# Designing a Minibinder Against an Enterobacterales GP-PDE Domain-Containing Protein

The target is a GP-PDE domain-containing protein from Enterobacterales.

Target sequence: MTTRLGCVSIHLNHKLLDAARVASLKQAGLHILVYTVNKPQRAAELLRWGVDCICTDAIDVIGPNFQP

Starting binder sequence: HVTRVRVTLTGDRATYRSRRYTITARRNGNVVTVLIERHERGGRRRRKLIYMPRAPSRTTFRVVLTFDDDDELVVDIVIEDQ

This is the structural model for those sequences.
């Protein structure tokens, strides 16, 4: 089920995604959370593709001040 | 065992605290972070960060965390308009 006001989230292992799959999921109106992303270059790449949410253990490098 | 928590972010900060968990949601502009800390034996804290640089407003975001001892935490992060 997908709604514009309460977009459905999909939670994925980040290793399953590429740019095309992220674009397809975003076109379907989904919010995308990926886990567990500990490398800042990978986090930036995923966010650039359109991923909405990063779950990370690496708070010292992917924290509130992270500039992807 | 499953713990279910709802954290509602109406301003810049919301905190949930229990014996086992501290969950702190913060908002600066469109950026939302949620720090999830599990209080471990010996005073240590196991931490995981949820980072949303373009957080949607008026939505609920569910995060499910499973820990090594089969404890499960389900967090609903409710993001309201500021």
């Amino acid at each position: 089920m997908t709604t514009r006001l309460g977009c459905v989230s999909i939670h994925l292992n980040h290793k399953l995604l590429d740019a095309a799959r992220v674009a397809s999921l975003k076109q379907a109106g989904l919010h995308i959370l990926v886990y567990t992303v500990n490398k800042p270059q990978r986090a930036a790449e995923l966010l650039r593709w359109g991923v909405d949410c990063i779950c990370t253990d690496a708070i010292d490098v992917i924290g509130p001040n992270f500039q992807p | 065992h499953v713990t279910r928590v709802r954290v509602t972010l109406t301003g810049d900060r919301a905190t949930y605290r229990s014996r086992r968990y501290t969950i702190t949601a913060r908002r600066n502009g469109n950026v939302v972070t949620v720090l999830i800390e599990r209080h471990e034996r010996g005073g240590r804290r196991r931490r995981k960060l949820i980072y949303m640089p373009r957080a949607p407003s008026r939505t609920t975001f569910r995060v499910v965390l499973t820990f090594d001892d089969d404890d499960e935490l389900v967090v609903d992060i409710v993001i309201e308009d500021q």

Every structure and every outcome below was computed; none was measured at the bench.

## Y51R + I77V

Tyr51 sat on the binder's strand 5. It packed on target Leu47, Ile54 and Phe66, paired backbone to backbone with Ile54, and hydrogen-bonded through its side chain to the backbone of Phe66. Ile77, on strand 7, had no steady contact with the target. The first mutation put a long, positively charged side chain in place of the aromatic ring; the second merely shortened an aliphatic one.

What Y51R + I77V produced, where the target is concerned, was much weaker predicted binding, and the starting design remained the current lead. The complex could not be modelled with confidence, so the new contacts cannot be read. Putting a charge where an aromatic ring had packed is a plausible cause.

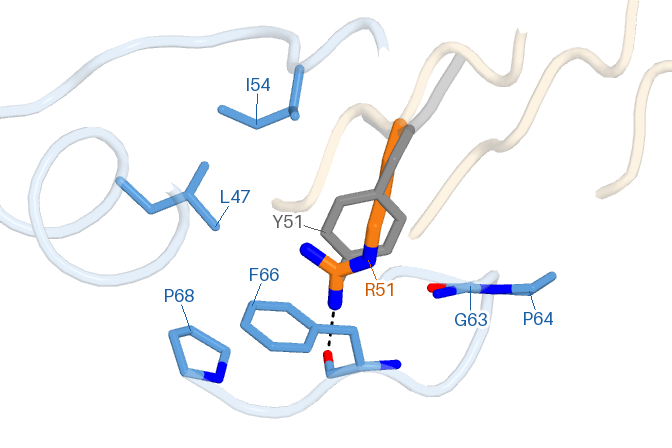
Close-up of Y51R, with the old side chain in gray, the new one in orange and target residues including Leu47, Ile54 and Phe66 in blue. In every panel, a dashed line is a polar contact in that particular model; the text goes by what most predictions agree on, which may be fewer bonds.

## Y51M + R54K

This variant returned to Tyr51 with a flexible, nonpolar replacement. It also changed Arg54, in the loop after strand 5, whose side chain hydrogen-bonded to the backbone of target Val51. Lysine kept the positive charge there.

Taken on its own, the Y51M + R54K variant may well bind the target less tightly than the current lead, by the model's estimate, so it was not carried forward. Met51 kept the backbone pairing with target Ile54 and the packing on Phe66, but lost Leu47 and the side-chain hydrogen bond. Lys54 made no steady contact. Methionine has no hydroxyl to replace tyrosine's, which may explain part of the loss.

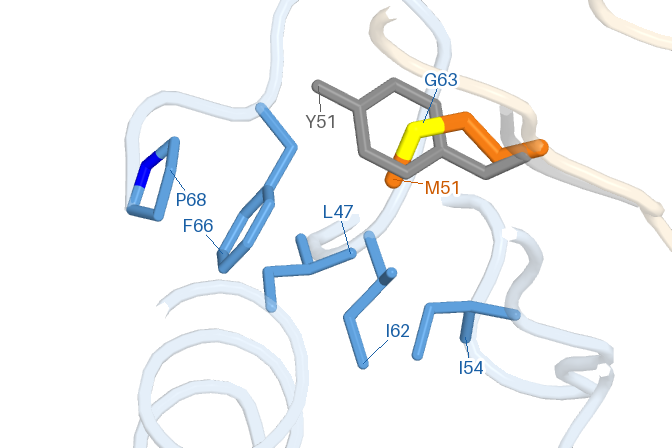
Close-up of Y51M, with target residues including Leu47, Ile54 and Phe66.

## Y51Q + R54N + F61W

Here Tyr51 became a polar amide, and Arg54 became a short, neutral one. The third mutation enlarged Phe61, on strand 6, which packed on target His31 and Cys53.

Predicted affinity (Y51Q + R54N + F61W): a large decline from the current lead, which stayed in place. Gln51 kept its backbone pairing with Ile54 and hydrogen-bonded to the backbone of target Gly63, but no longer packed on Leu47 or Phe66. Asn54 lost its contact with the target. Trp61 packed on His31 and Asp52 instead of Cys53. The lost nonpolar packing at position 51 probably mattered, though the three mutations cannot be separated.

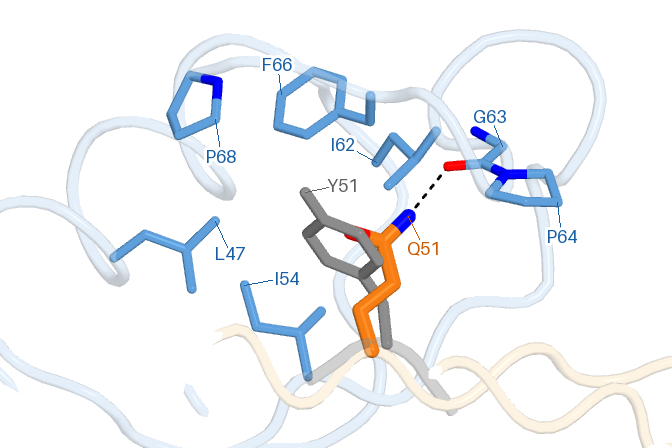
Close-up of Y51Q, with target residues including Leu47, Gly63 and Phe66.

## N28R + R58G + F61W

The same tryptophan was tried again with different partners. Asn28, on strand 3, had no steady contact with the target, and Arg58, on strand 6, only grazed target Leu5. Phe61 still packed on His31 and Cys53.

In the N28R + R58G + F61W variant, recognition of the target was predicted to be plainly improved over the current lead, and all three mutations were carried forward. Trp61 again packed on His31 and Asp52, while Arg28 lightly touched Asn65. The unchanged Arg54 gained a salt bridge with target Asp52, a match of opposite charges that may have helped. Some contacts were lost, including Tyr51's packing on Ile54, and no single mutation can claim the gain.

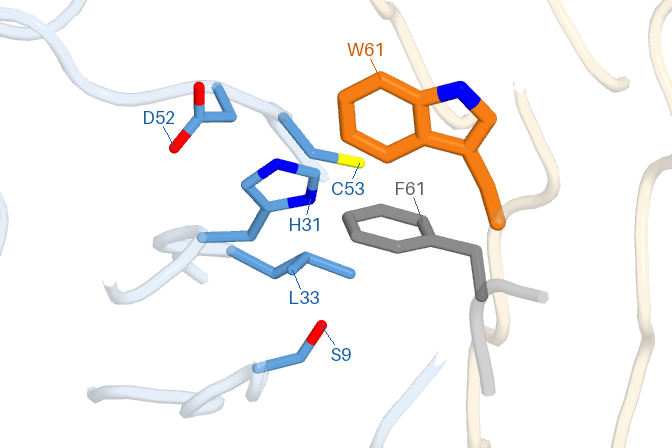
Close-up of F61W, with target residues including His31, Asp52 and Cys53.

## T33V + R54L

Thr33, on strand 4, packed on target Pro64. Arg54 now hydrogen-bonded to the backbones of target Gly50 and Val51 as well as bridging to Asp52. The variant replaced both residues with purely aliphatic ones.

What T33V + R54L produced, where the target is concerned, was much weaker predicted binding, and the current lead was kept. With no confident model of the complex, the new contacts are unknown. Leucine can neither pair with Asp52 nor form side-chain hydrogen bonds, which may have contributed.

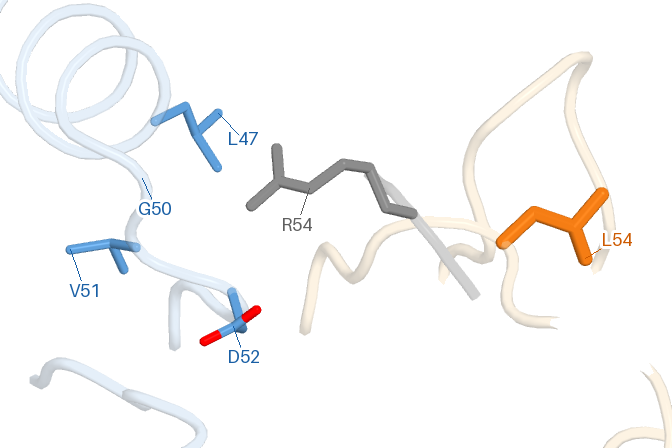
Close-up of R54L, with target residues Leu47, Gly50, Val51 and Asp52.

## R62T + V64P

Both positions lie on strand 6, and both residues only brushed target His11. One mutation exchanged a long charged side chain for a small hydroxyl-bearing one; the other exchanged valine for rigid proline.

Taken together, R62T + V64P may well bind the target more tightly than the current lead, by a plain predicted margin, and the pair was carried forward. Thr62 hydrogen-bonded to target Thr2, and Pro64 packed firmly on His11. Neighboring Leu65 gained packing on Cys55, while Lys48 and Leu49 each lost some packing. The firmer contacts at the edge of the interface are a likely reason, shared between the two mutations.

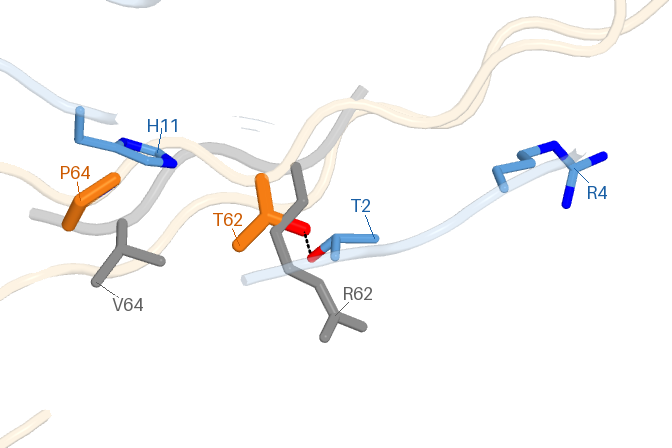
Close-up of R62T and V64P, with target residues Thr2, Arg4 and His11.

## R45I + Y51R + D69P

Arg45, on strand 5, and Asp69, in a loop, had no steady contact with the target. Tyr51 still packed on Leu47 and Phe66, paired with the backbone of Ile54 and hydrogen-bonded to the backbone of Phe66.

Predicted affinity (R45I + Y51R + D69P): a large decline from the current lead, which was retained. Arg51 kept only the backbone pairing. Ile45 and Pro69 made no steady contact, and nearby Arg54 lost its hydrogen bonds to Gly50 and Val51. The loss of aromatic packing is the likeliest visible cause.

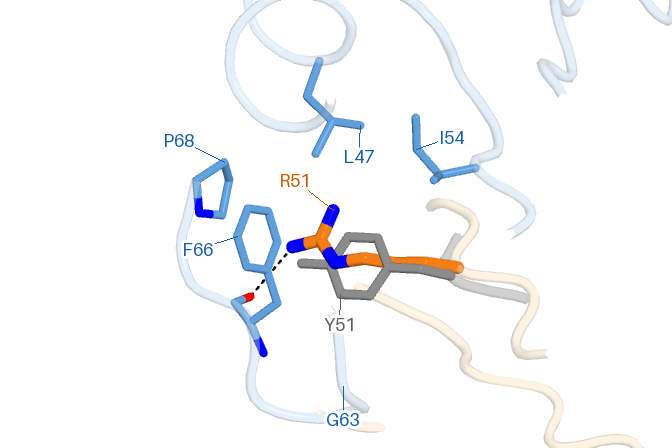
Close-up of Y51R, with target residues including Leu47, Ile54 and Phe66.

## R45I + Y51R + M52I

Two of those mutations returned, now joined by one at Met52, the strand 5 neighbor that packed on target Cys53. Isoleucine is also nonpolar, but branched.

In the R45I + Y51R + M52I variant, recognition of the target was predicted to be about equal to that of the current lead, which was kept. Ile52 still packed on Cys53. Arg51 paired with the backbone of Ile54, hydrogen-bonded to the backbones of Pro64 and Phe66, and packed on Phe66. These contacts may have made up for the missing tyrosine.

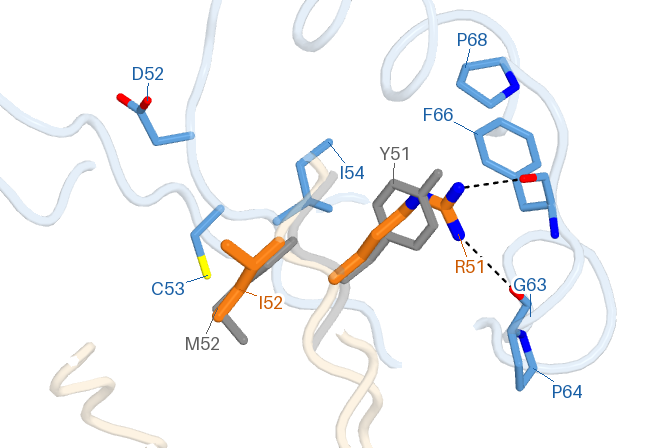
Close-up of Y51R and M52I, with target residues including Cys53, Ile54, Pro64 and Phe66.

## V5I + R44S + R54N

Val5, on strand 1, and Arg44, on strand 5, had no steady contact with the target. Arg54 had its salt bridge with Asp52 and its hydrogen bonds to the backbones of Gly50 and Val51.

What V5I + R44S + R54N produced, where the target is concerned, was essentially unaltered predicted binding, so the current lead stayed. Asn54 made no steady contact, and neither did the other two new residues. The contacts do not explain why losing arginine's interactions cost so little.

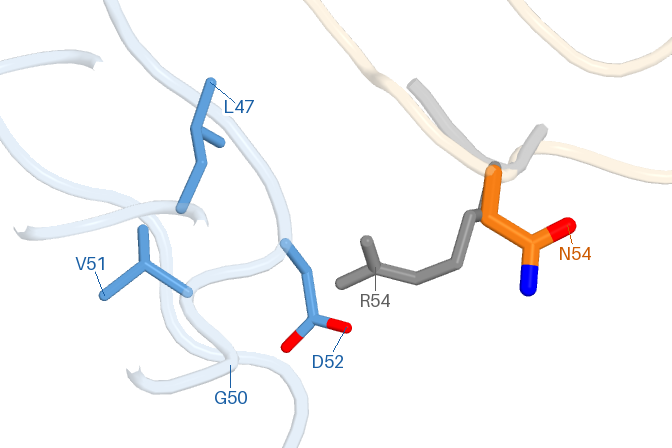
Close-up of R54N, with target residues Leu47, Gly50, Val51 and Asp52.

## T33M + Y51W + R54H

Thr33 packed on Pro64, Tyr51 covered Leu47 and Phe66, and Arg54 held its loop contacts. The variant introduced a longer nonpolar chain, a larger aromatic ring and a shorter ring-bearing side chain, respectively.

Taken on its own, the T33M + Y51W + R54H variant may well bind the target less tightly than the current lead, according to the prediction, and it was set aside. Met33 still packed on Pro64. Trp51 kept Leu47 and Phe66 and added Pro68, but lost the side-chain hydrogen bond to Phe66's backbone. His54 had no steady contact. Packing at position 51 may not be enough without that hydrogen bond, though the other mutations could also have contributed.

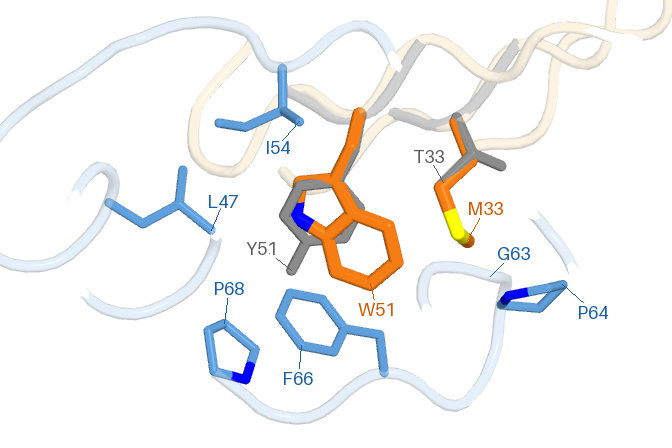
Close-up of Y51W and T33M, with target residues including Leu47, Pro64, Phe66 and Pro68.

## L49V + I50V + L65R

Leu49, on strand 5, paired with the backbone of target Thr56 and packed on Thr56, Gly63 and Pro64. Its neighbor Ile50 lightly touched Cys53 and Ile54, while Leu65, on strand 6, packed on Cys55.

Predicted affinity (L49V + I50V + L65R): a plain decline from the current lead, which held its place. Val49 kept the backbone pairing but exchanged Gly63 and Pro64 for Ile59. Val50 changed little, and Arg65 lost Cys55. A charged side chain in place of a packed leucine is a reasonable suspect, but the mutations were not separated.

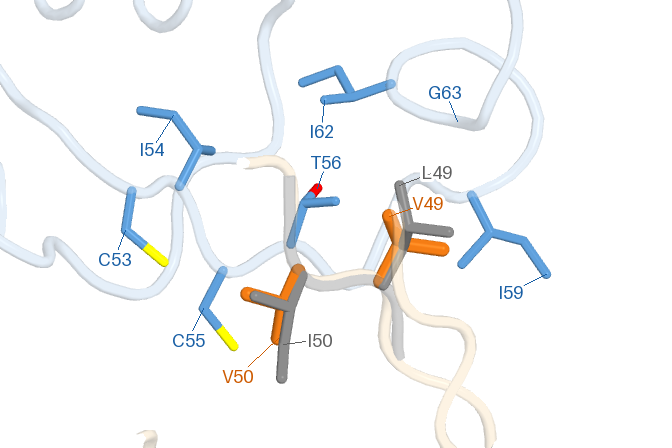
Close-up of L49V and I50V, with target residues including Cys53, Thr56, Ile59 and Gly63.

## V32A + L49F + R54N

Val32, on strand 4, had no steady contact with the target. Leu49 kept its backbone pairing and packing, and Arg54 its polar contacts. This time position 49 received a larger, aromatic side chain.

In the V32A + L49F + R54N variant, recognition of the target was predicted to be roughly equal to that of the current lead, which was not replaced. Phe49 kept all of leucine's contacts and added Ile59 and Ile62. Against that, Asn54 made no steady contact, and Thr33, Tyr51 and Leu65 each lost one. The wider nonpolar surface may have offset those losses.

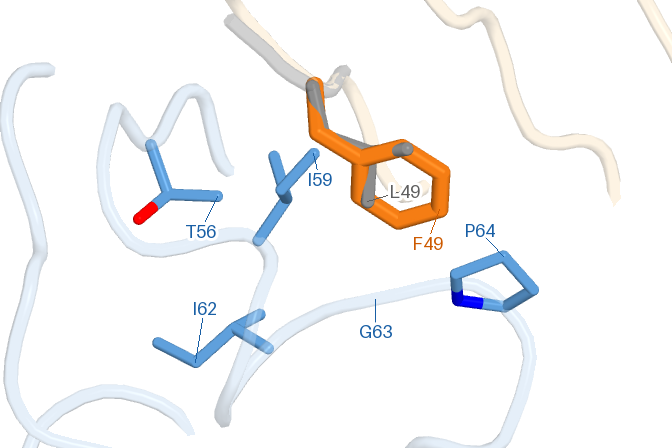
Close-up of L49F, with target residues Thr56, Ile59, Ile62, Gly63 and Pro64.

## R45I + Y51R

This pair had appeared before, each time with a third mutation. Arg45 made no steady contact with the target, and Tyr51 made its usual packing and hydrogen bonds.

What R45I + Y51R produced, where the target is concerned, was much weaker predicted binding, and the current lead remained. Arg51 again kept only the backbone pairing with Ile54. Adding M52I to this same pair had given a result level with the lead, so isoleucine at 52 appears to compensate in this setting. Its own contact with Cys53 does not explain how.

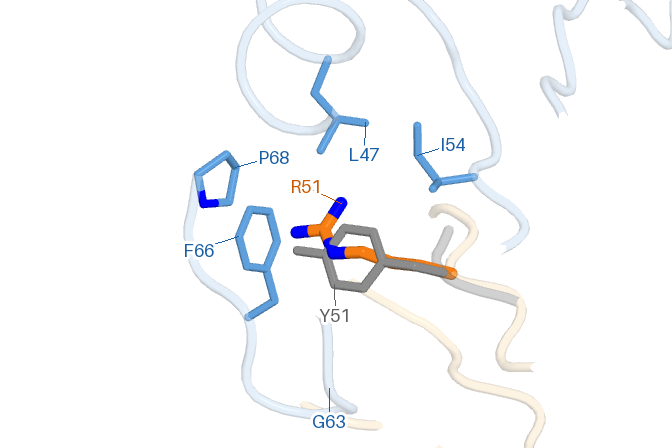
Close-up of Y51R, with target residues including Leu47, Ile54 and Phe66.

## R47W + Y51M + V63Y

Arg47, on strand 5, packed on target Ile59. Tyr51 was in its usual place, and Val63, on strand 6, lightly touched His11, Leu33 and Cys53. Two of the mutations added aromatic bulk, while the third removed it.

Taken on its own, the R47W + Y51M + V63Y variant may well bind the target far less tightly than the current lead, the model suggests, and it was not adopted. The binder shifted on the target. Met51 now packed on Cys53, Tyr63 on Leu33 and Cys53, and Trp47 made only light contacts. Lys48 lost its salt bridge with Asp57. The added bulk may have forced the shift, but no one mutation can be blamed.

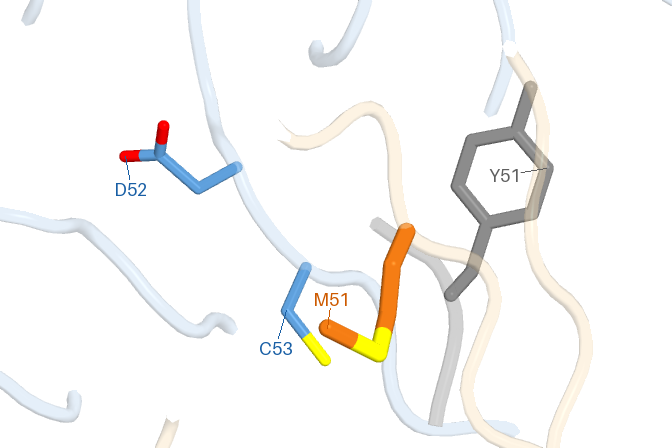
Close-up of Y51M, with the old binder laid onto the new pose and target residues Asp52 and Cys53.

## R28E + K48E + R54A

All three mutations removed positive charge. Arg28 lightly touched target Pro64 and Asn65, Lys48 on strand 5 formed a salt bridge with Asp57, and Arg54 held Asp52 and the nearby backbone.

Predicted affinity (R28E + K48E + R54A): a large decline from the current lead, which was kept. Glu48 placed a negative charge close to Asp57, and neither Glu28 nor Ala54 had a steady contact. Repulsion between like charges probably contributed.

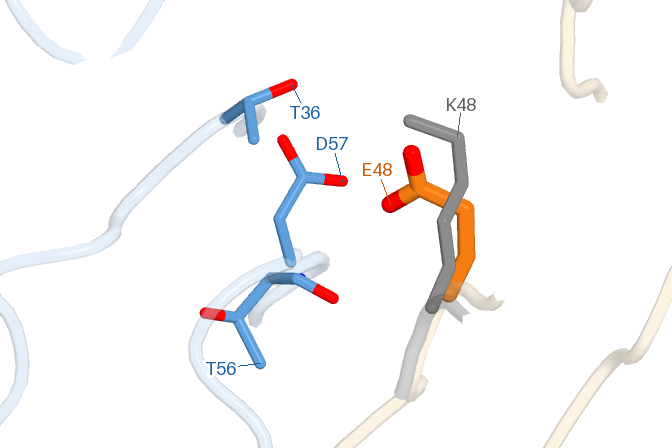
Close-up of K48E, with target residues Thr36, Thr56 and Asp57.

## Y51R + P53A

Tyr51 made its familiar contacts, and Pro53, in the loop after strand 5, packed on target Leu47.

In the Y51R + P53A variant, recognition of the target was predicted to be poorer than in the current lead, which stood. Arg51 kept the backbone pairing, hydrogen-bonded to the backbone of Phe66 and packed on that residue. Ala53 paired with the backbone of Asp52. Neither residue packed on Leu47 any longer, a likely part of the cost.

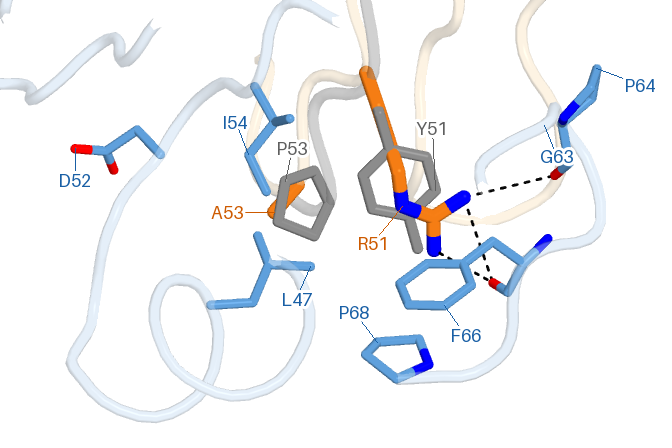
Close-up of Y51R and P53A, with target residues including Leu47, Asp52 and Phe66.

## The overall best design

The best design was the lead formed by N28R + R58G + F61W and then R62T + V64P. It was predicted to bind far better than the starting design, with a confidently modelled interface.

Best binder sequence: HVTRVRVTLTGDRATYRSRRYTITARRRGNVVTVLIERHERGGRRRRKLIYMPRAPSGTTWTVPLTFDDDDELVVDIVIEDQ

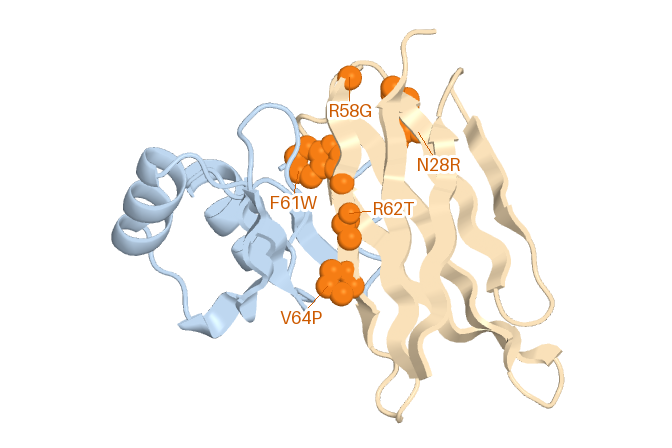
The whole final complex, with the target in pale blue, the binder in pale orange and the side chains that differ from the start as orange spheres.

## What this target wants from a binder

The predictions favor a binder whose strand 5 runs along the target's Cys53 to Thr56 strand, with strand 6 supporting it. Position 51 is the most heavily tested. Tyrosine suits it, combining aromatic packing on Leu47 and Phe66 with a side-chain hydrogen bond to Phe66's backbone. Methionine, glutamine and tryptophan all appeared in weaker variants, and arginine did too, except when M52I accompanied it. None was tested alone, so the preference is strong but not absolute.

Around that residue, nonpolar side chains are favored. Position 49 wants leucine, and phenylalanine looks tolerable; position 52 accepts methionine or isoleucine; proline at 53 and leucine at 65 offer useful packing. At 33, threonine packs on Pro64, and neither replacement came with a gain.

Near the target's acidic residues, positive charge makes sense. Lysine at 48 faces Asp57, and glutamate there is best avoided. Arginine at 54 can pair with Asp52 but seems dispensable, since asparagine twice appeared in variants level with the lead.

On strand 6, tryptophan at 61 packs on His31 and Asp52, though it appeared in both a stronger and a weaker variant. Threonine at 62 and proline at 64 are favored as a pair, reaching Thr2 and His11. Above all, the predictions advise against trading strand 5's packing for charge, or adding bulk that could shift the binder.